A small helical binder faced a mixed chemical problem at this site on a polysaccharide biosynthesis domain-containing protein from Bilateria. Nonpolar side chains on the target's helices and strands lay among charged residues and exposed backbone, so covering the oily surface also meant accommodating polar groups. All structures and binding outcomes here were computed predictions, with nothing measured.

Target sequence: MSNVSSGVDPSGLLEAAKTLSRPAEEFVNHQDVELQWAIKASEHMEIHFSLLKAVDPKFLKLTPVDQQLLEDFNVTFGKQVNLAKIDEIALKSEESKALWRDFCNRYQELVEDFNFATILRLDSSEDYSQENTTLVPRVQFLAIEIARNRFGLNDDIRRKFGSISATETQS

Starting binder: QSEIARELLERIEELLEELPESEGDPEKRRAIIAQLKVLLFLYAQLVMWDGDQDEFDDFKRVFWEFLSEIRQ

Predicted starting complex, target first:
């Protein structure tokens, strides 16, 4: 039983089972983190994409430890991950999950909510959508998006989706 | 893991079917939305590490359907 290494382990499974049996009316006054997650995830997707549309991603800082995450990502995964268009099946393989679990656990004390579910775009040139997203721990999201920013893979969002273009500067 | 994940998904799907039908009953609608929020988080956390591709596809479907239903 590994109740220390994640927020959703055997005790989380028990809590899920208890939640399944509750009538919907009991949830109206619930104010904890679980109640807020889905809305905050939606807001985060909107804010993140808006930033990519407006700002050169090379200047974005996502955590106090961005450089450490990037260096660790490069050593651990290097040439093995297509950051521009992530293969979801490969990402969720047993080999990949084991590497990512170890990676994320290294940041348990450095990243708040290091293992919280976070929505990640698969194709870095496109917006969030049902087809273009997957579910990853926060540390994994951070490592991937920091690398995408530093390697220029998020650069095209501003050009493709930005509301302000060179044509506005000529008028 | 798949038994609990399946039960969470089934309950989420039931609530998503009820959500449009709760129009006109604000207290019932708020209760359904609150339960959906909690269940979606629990499902996401459960399948994030241990989910297979079908479970990820199911999560994406119900999560995006939920967002569509509550759009503001």
């Amino acid at each position: 039983m590994s109740n220390v290494s994640s927020g959703v382990d055997p005790s989380g499974l028990l809590e899920a089972a208890k939640t399944l049996s509750r009538p919907a009316e009991e949830f109206v006054n619930h104010q904890d983190v679980e109640l807020q997650w889905a809305i905050k995830a939606s807001e985060h997707m909107e804010i993140h994409f808006s930033l990519l549309k407006a700002v050169d991603p090379k200047f974005l800082k996502l955590t106090p430890v961005d450089q450490q995450l990037l260096e660790d990502f490069n050593v651990t995964f290097g040439k093995q991950v297509n950051l521009a268009k992530i293969d979801e099946i490969a990402l969720k393989s047993e080999e990949s999950k084991a590497l990512w679990r170890d990676f994320c656990n290294r940041y348990q004390e450095l990243v708040e909510d290091f293992n919280f579910a976070t929505i990640l775009r698969l194709d870095s040139s496109e917006d969030y959508s049902q087809e273009n997203t997957t579910l990853v721990p926060r540390v994994q999201f951070l490592a991937i998006e920091i690398a995408r920013n530093r390697f220029g893979l998020n650069d095209d969002i501003r050009r493709k989706f930005g509301s302000i273009s060179a044509t506005e500067t000529q008028s | 893991q798949s038994e609990i994940a399946r039960e969470l998904l089934e309950r989420i799907e039931e609530l998503l079917e009820e959500l449009p039908e709760s129009e006109g009953d604000p207290e019932k609608r708020r209760a359904i939305i609150a339960q959906l929020k909690v269940l979606l988080f629990l499902y996401a956390q459960l399948v994030m590490w241990d989910g297979d591709q079908d479970e990820f596809d199911d999560f994406k479907r119900v999560f995006w359907e939920f967002l569509s239903e509550i759009r503001q």

The binder had 72 residues in three helices. A script chose the substitutions, and each mutant was built on the running best and compared with it.

## Mutant 1

Leucine 46 to isoleucine, in the second helix, was paired with phenylalanine 59 to lysine, in the third. Leu46 had only grazed target Val8, whereas Phe59 had rested against target Trp37, Ile119 and Leu135. The modelled interaction became much weaker. Ile46 found no steady partner, and Lys59 retained only Leu135. Placing a charge in a nonpolar patch was the likely cost, although neither substitution was tested alone.

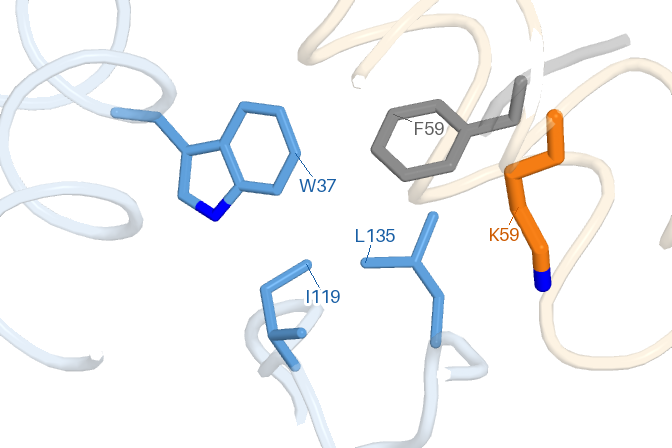
Phenylalanine 59 (gray) to lysine (orange), with target Trp37, Ile119 and Leu135 (blue). Dashes in these pictures mark polar contacts in a single prediction; the discussion ignores those that don't recur across predictions.

## Mutant 2

Leucine 46 to methionine came with methionine 48 to asparagine. Beside the marginal Leu46, Met48 had lain against target Ala117, Leu135, Val136 and Pro137. This mutant ranked lower. Met46 reached target Leu13, and Asn48 kept the old neighbours while hydrogen bonding to the target's Asn115 backbone, but binder Trp49 lost its backbone bond to target Lys97. A polar amide may have suited this oily surface poorly.

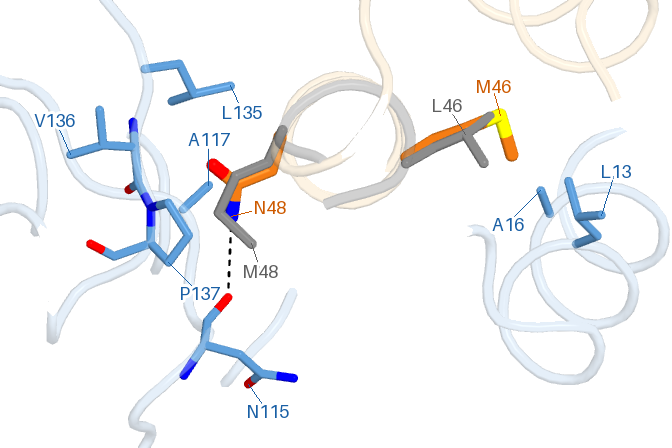
Leucine 46 to methionine and methionine 48 to asparagine, with target Leu13, Asn115, Ala117 and Leu135 to Pro137.

## Mutant 3

Lysine 37 to serine altered a second-helix residue that had leaned on target Leu35 and Ile39. The predicted effect was positive, and this became the running best. Ser37 hydrogen bonded to the target backbone at Leu35 and Ala38, while binder Leu40 and Arg71 gained contact with target Ala38 and Glu46, respectively. The short hydroxyl side chain probably let the helix settle closer.

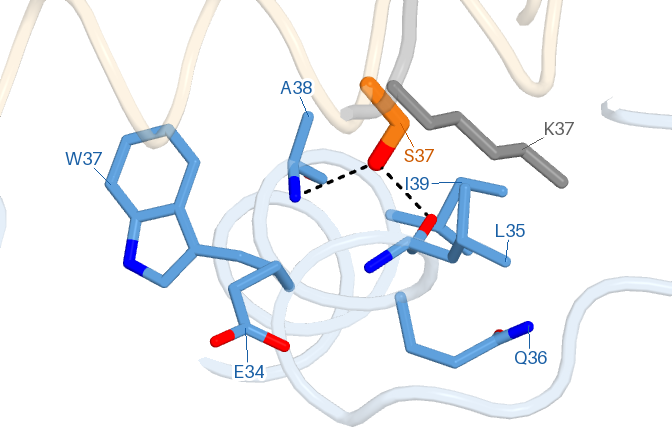
Lysine 37 to serine, with target Glu34 to Ile39.

## Mutant 4

Glycine 51 to asparagine added a side chain at a loop position with no lasting target contact. The mutant scored below the running best. Asn51 hydrogen bonded to target Glu94 and Lys97, but binder Trp49 came away from target Trp100. The loop may have needed glycine's backbone freedom to seat that tryptophan.

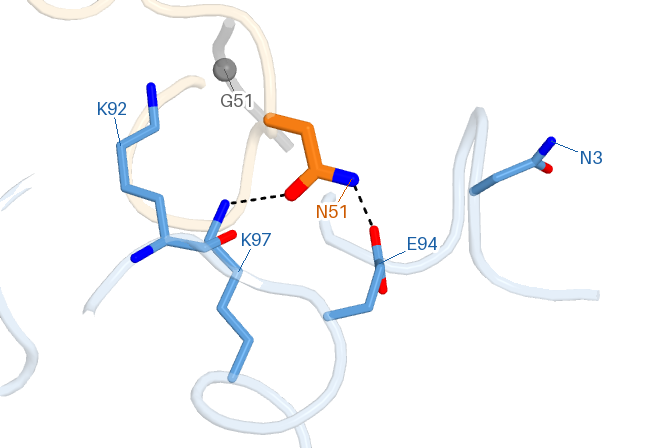
Glycine 51 to asparagine, with the old binder overlaid on the new pose and target Lys92, Glu94 and Lys97 drawn.

## Mutant 5

Lysine 60 to arginine changed a third-helix residue that had formed a salt bridge with target Glu88 and a hydrogen bond to the target's Thr133 backbone. The ranking was essentially unchanged, and lysine stayed. Arg60 preserved both interactions and also touched target Gln130, suggesting that either positive side chain could serve.

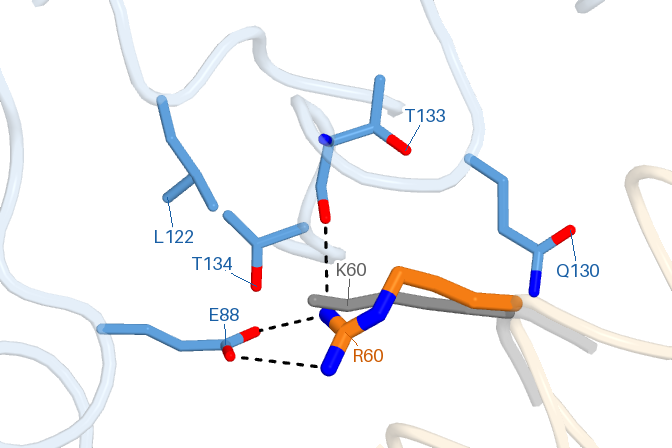
Lysine 60 to arginine, with target Glu88, Gln130 and Thr133.

## Mutant 6

Phenylalanine 66 to valine and leucine 67 to phenylalanine lay late in the third helix, where the original residues had met target Ala38 and Ser42, respectively. The modelled interaction weakened. Phe67 extended to target Met45, but Val66 scarcely reached Ala38, which also lost contact with binder Leu40 and Phe63. Shifting the bulk along the helix apparently left that alanine poorly covered.

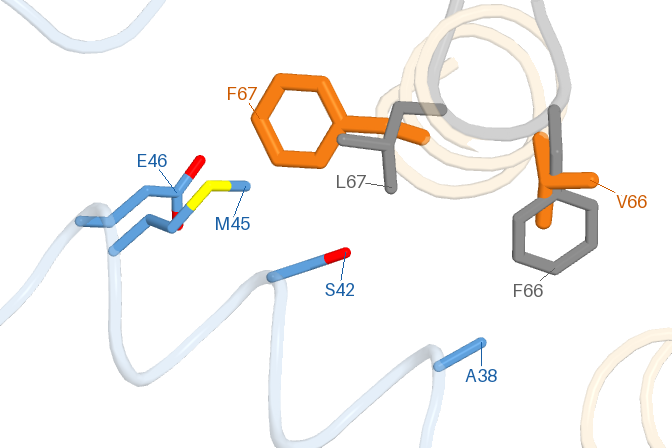
Phenylalanine 66 to valine and leucine 67 to phenylalanine, with target Ala38, Ser42 and Met45.

## Mutant 7

Lysine 60 to tyrosine put a neutral ring in place of the charge that had engaged target Glu88 and the Thr133 backbone. The predicted effect was strongly negative. Tyr60 hydrogen bonded to target Thr133 and Thr134, but the salt bridge disappeared, as did contacts from binder Phe59 to target Ile119 and binder Trp64 to target Tyr128. Since arginine had been tolerated, lost charge or the ring's rigid shape was probably responsible.

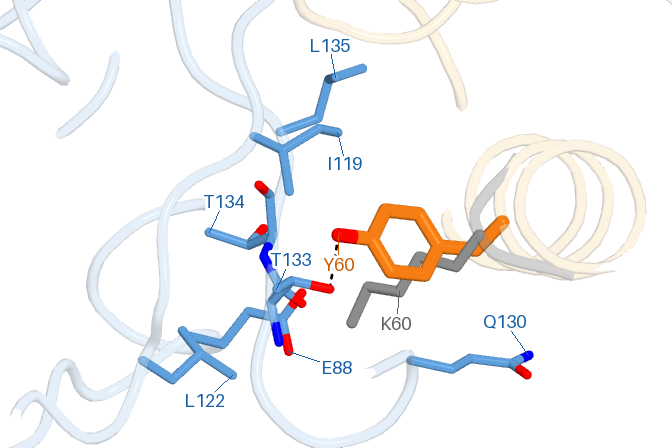
Lysine 60 to tyrosine, with target Glu88, Ile119, Thr133 and Thr134.

## Mutant 8

Methionine 48 to valine shortened the side chain lying across target Ala117 and Leu135 to Pro137. The mutant ranked lower. Val48 touched the same residues, and binder Asp50 gained a salt bridge with target Arg101, but binder Ser37 and Leu40 lost their hold on target Ala38. Valine, like asparagine, may have lacked the reach to fill this site without shifting the helix.

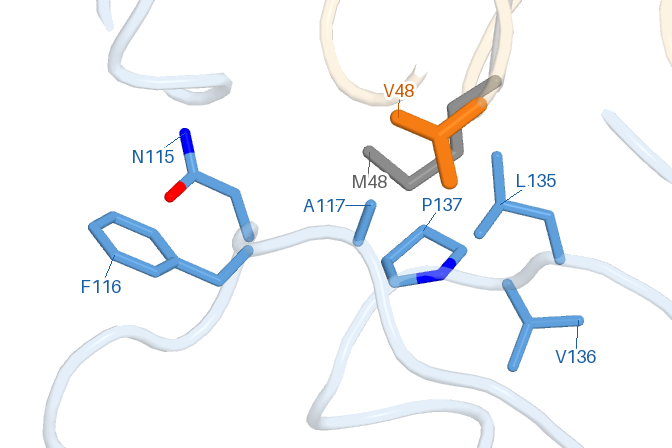
Methionine 48 to valine, with target Ala117, Leu135, Val136 and Pro137.

## Mutant 9

Phenylalanine 59 to tryptophan enlarged the ring set against target Trp37, Ile119 and Leu135. It scored below the running best. Trp59 kept all those partners, so the contacts did not explain the decline; the larger ring may have fitted less comfortably.

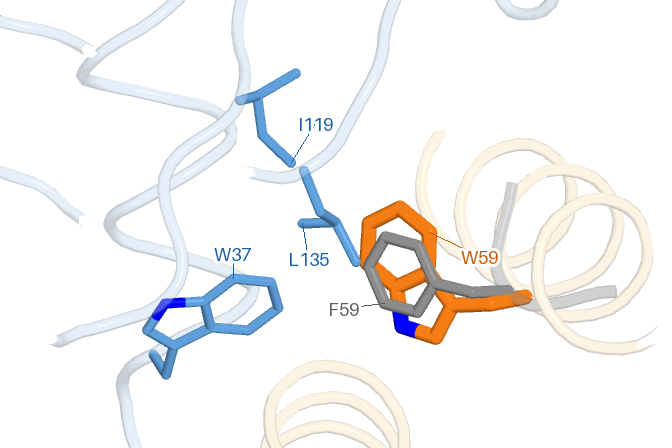
Phenylalanine 59 to tryptophan, with target Trp37, Ile119 and Leu135.

## Mutant 10

Glutamine 35 to asparagine accompanied phenylalanine 41 to tyrosine, both in the second helix. Gln35 had hydrogen bonded to the target backbone at Arg22 and Ala24 and rested on Ala24 and Phe27; Phe41 had adjoined target Trp37 and Phe116. The modelled interaction was weaker. Tyr41 kept its partners, but Asn35 merely brushed target Leu20, and the binder's first helix lost some packing. The shorter amide probably fell out of reach, though the added hydroxyl could also have contributed.

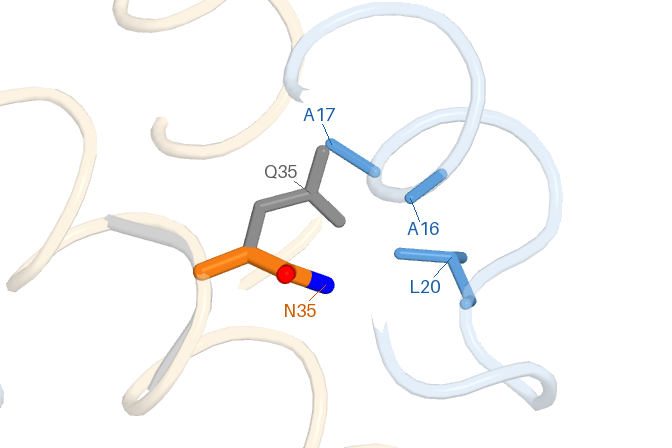
Glutamine 35 to asparagine, with the old binder overlaid on the new pose and target Ala16, Ala17 and Leu20 drawn.

## Mutant 11

Serine 37 to phenylalanine was combined with tryptophan 64 to leucine. Ser37 had bonded to the target backbone at Leu35 and Ala38, while Trp64, in the third helix, had covered target Met45 and Tyr128 to Gln130 and hydrogen bonded to Thr133. This mutant ranked far lower. No reliable placement emerged, so its contacts could not be read. Crowding at 37, lost aromatic surface at 64, or both were plausible causes.

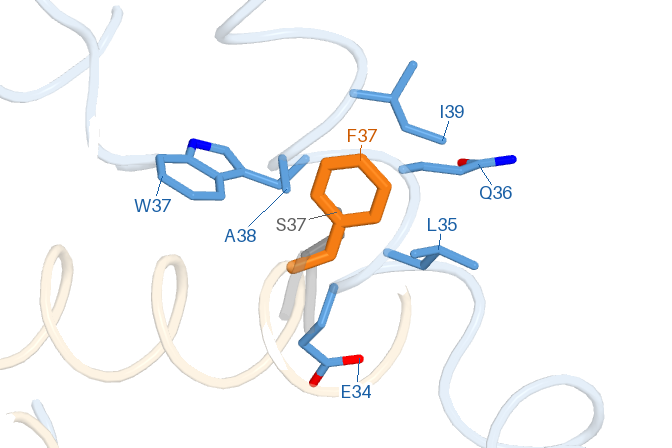
Serine 37 to phenylalanine, with target Glu34 to Ile39.

## Mutant 12

Phenylalanine 56 to leucine was joined by lysine 60 to arginine. In the third helix, Phe56 had pressed against target Lys92, and Lys60 had engaged target Glu88 and Thr133. The modelled interaction grew stronger, and both substitutions were carried forward. Leu56 stayed on Lys92, Arg60 kept lysine's partners and added target Gln130, and binder Gln45 gained packing with target Ala117. Because arginine alone had been neutral, the gain probably came from the smaller leucine or from the pairing.

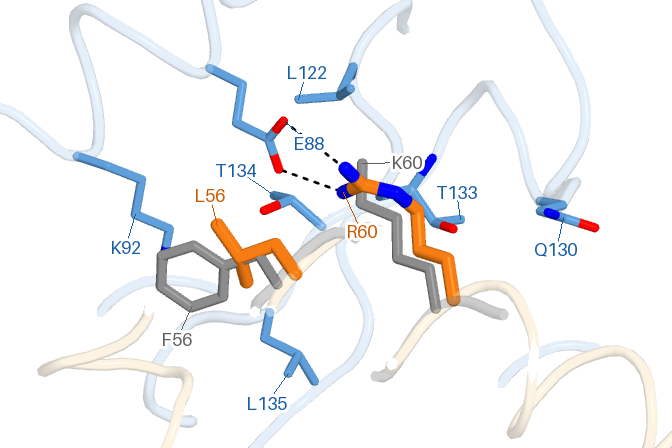
Phenylalanine 56 to leucine and lysine 60 to arginine, with target Glu88, Lys92, Gln130 and Thr133.

## Mutant 13

Valine 38 to methionine was made alongside tryptophan 64 to phenylalanine. Val38, in the second helix, had touched target Phe27, and Trp64 had spanned target Met45 and Tyr128 to Gln130. The mutant scored level with the running best and was not kept. Met38 moved to target Leu20, Glu34 and Leu35, while Phe64 exchanged target Tyr128 for Thr133. The new packing seemed to offset the old.

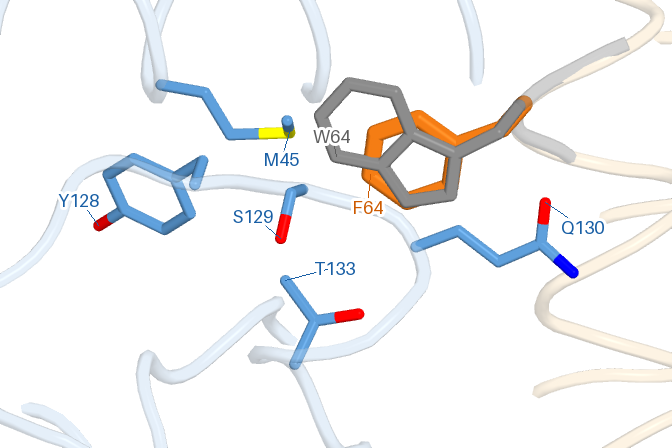
Tryptophan 64 to phenylalanine, with target Met45, Tyr128, Ser129, Gln130 and Thr133.

## Mutant 14

Valine 38 to methionine, now alone, again replaced the residue facing target Phe27. The predicted effect was neutral, and valine remained. Met38 lay against target Leu35 instead, and binder Ala31 left target Ala24. The position appeared to accept either nonpolar side chain.

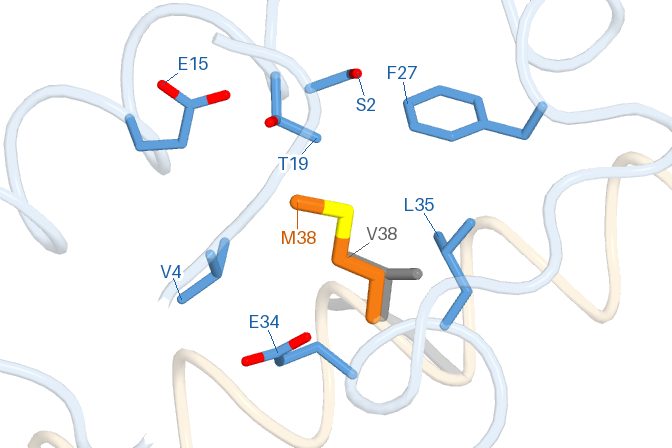
Valine 38 to methionine, with target Phe27, Glu34 and Leu35.

## Mutant 15

Arginine 30 to isoleucine changed a second-helix residue that had only skimmed target Val28. The ranking hardly moved, and arginine was retained. Ile30 made no persistent contact, consistent with a position at the edge of the interface.

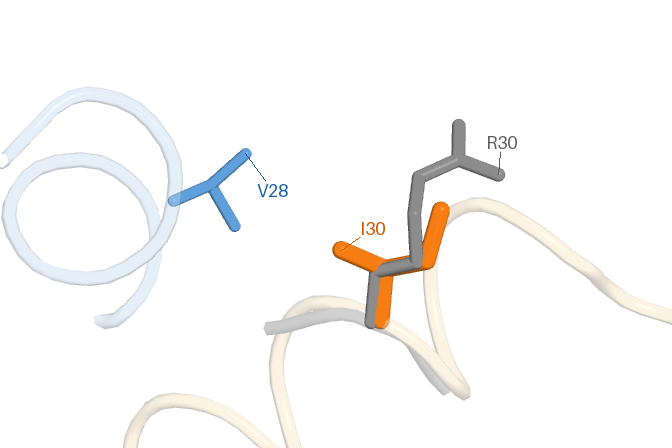
Arginine 30 to isoleucine, with target Val28.

## Mutant 16

Glutamate 55 to aspartate was paired with tryptophan 64 to phenylalanine in the third helix. Glu55 had lacked a regular partner, while Trp64 had covered target Met45 and Tyr128 to Gln130. The modelled interaction stayed about as strong, and neither substitution was kept. Asp55 remained unengaged, and Phe64 again traded target Tyr128 for Thr133, suggesting that the smaller ring sufficed.

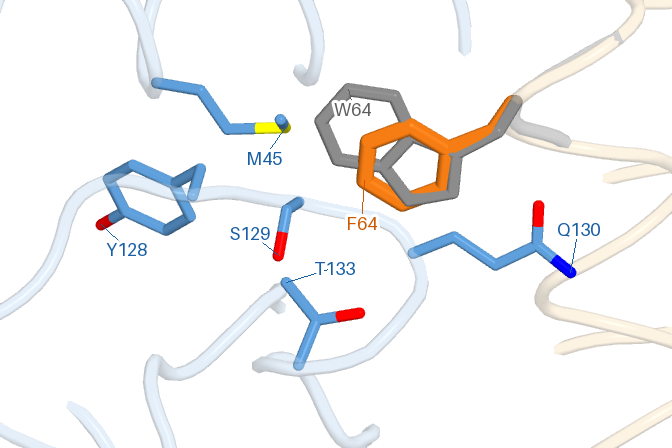
Tryptophan 64 to phenylalanine, with target Met45, Tyr128 to Gln130 and Thr133.

## The resulting design

Mutant 12 was the overall best, carrying lysine 37 to serine, phenylalanine 56 to leucine and lysine 60 to arginine. It ranked far higher than the starting binder, and its interface was predicted with confidence.

Final binder: QSEIARELLERIEELLEELPESEGDPEKRRAIIAQLSVLLFLYAQLVMWDGDQDELDDFRRVFWEFLSEIRQ

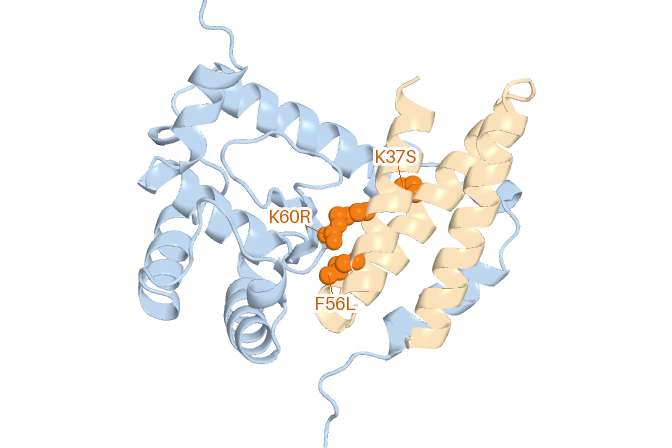
The final complex, with the target pale blue, the binder pale orange and side chains differing from the start as orange spheres.

The predictions favored a well-fitted nonpolar core: binder Phe59 against target Trp37, Ile119 and Leu135, the long Met48 across target Ala117 and Leu135 to Pro137, and an aromatic ring at binder position 64 beside target Met45. Binder Phe41, Trp49 and Phe63 extended that core, though their importance was not tested separately. Around it, the predictions favored a small hydrogen bonding serine at binder position 37, glycine at 51, and a positive charge at 60 facing target Glu88, best as arginine paired with Leu56. Binder positions 30, 38 and 55 tolerated the replacements tried.

The changes to avoid were shortening Met48, enlarging Phe59 and putting tyrosine at 60. On the less certain evidence of paired substitutions, so were a charge at 59, bulk at 37, leucine at 64, and shrinking Gln35 or Phe66. New hydrogen bonds did not rescue the predicted ranking when established packing or the salt bridge to target Glu88 was lost.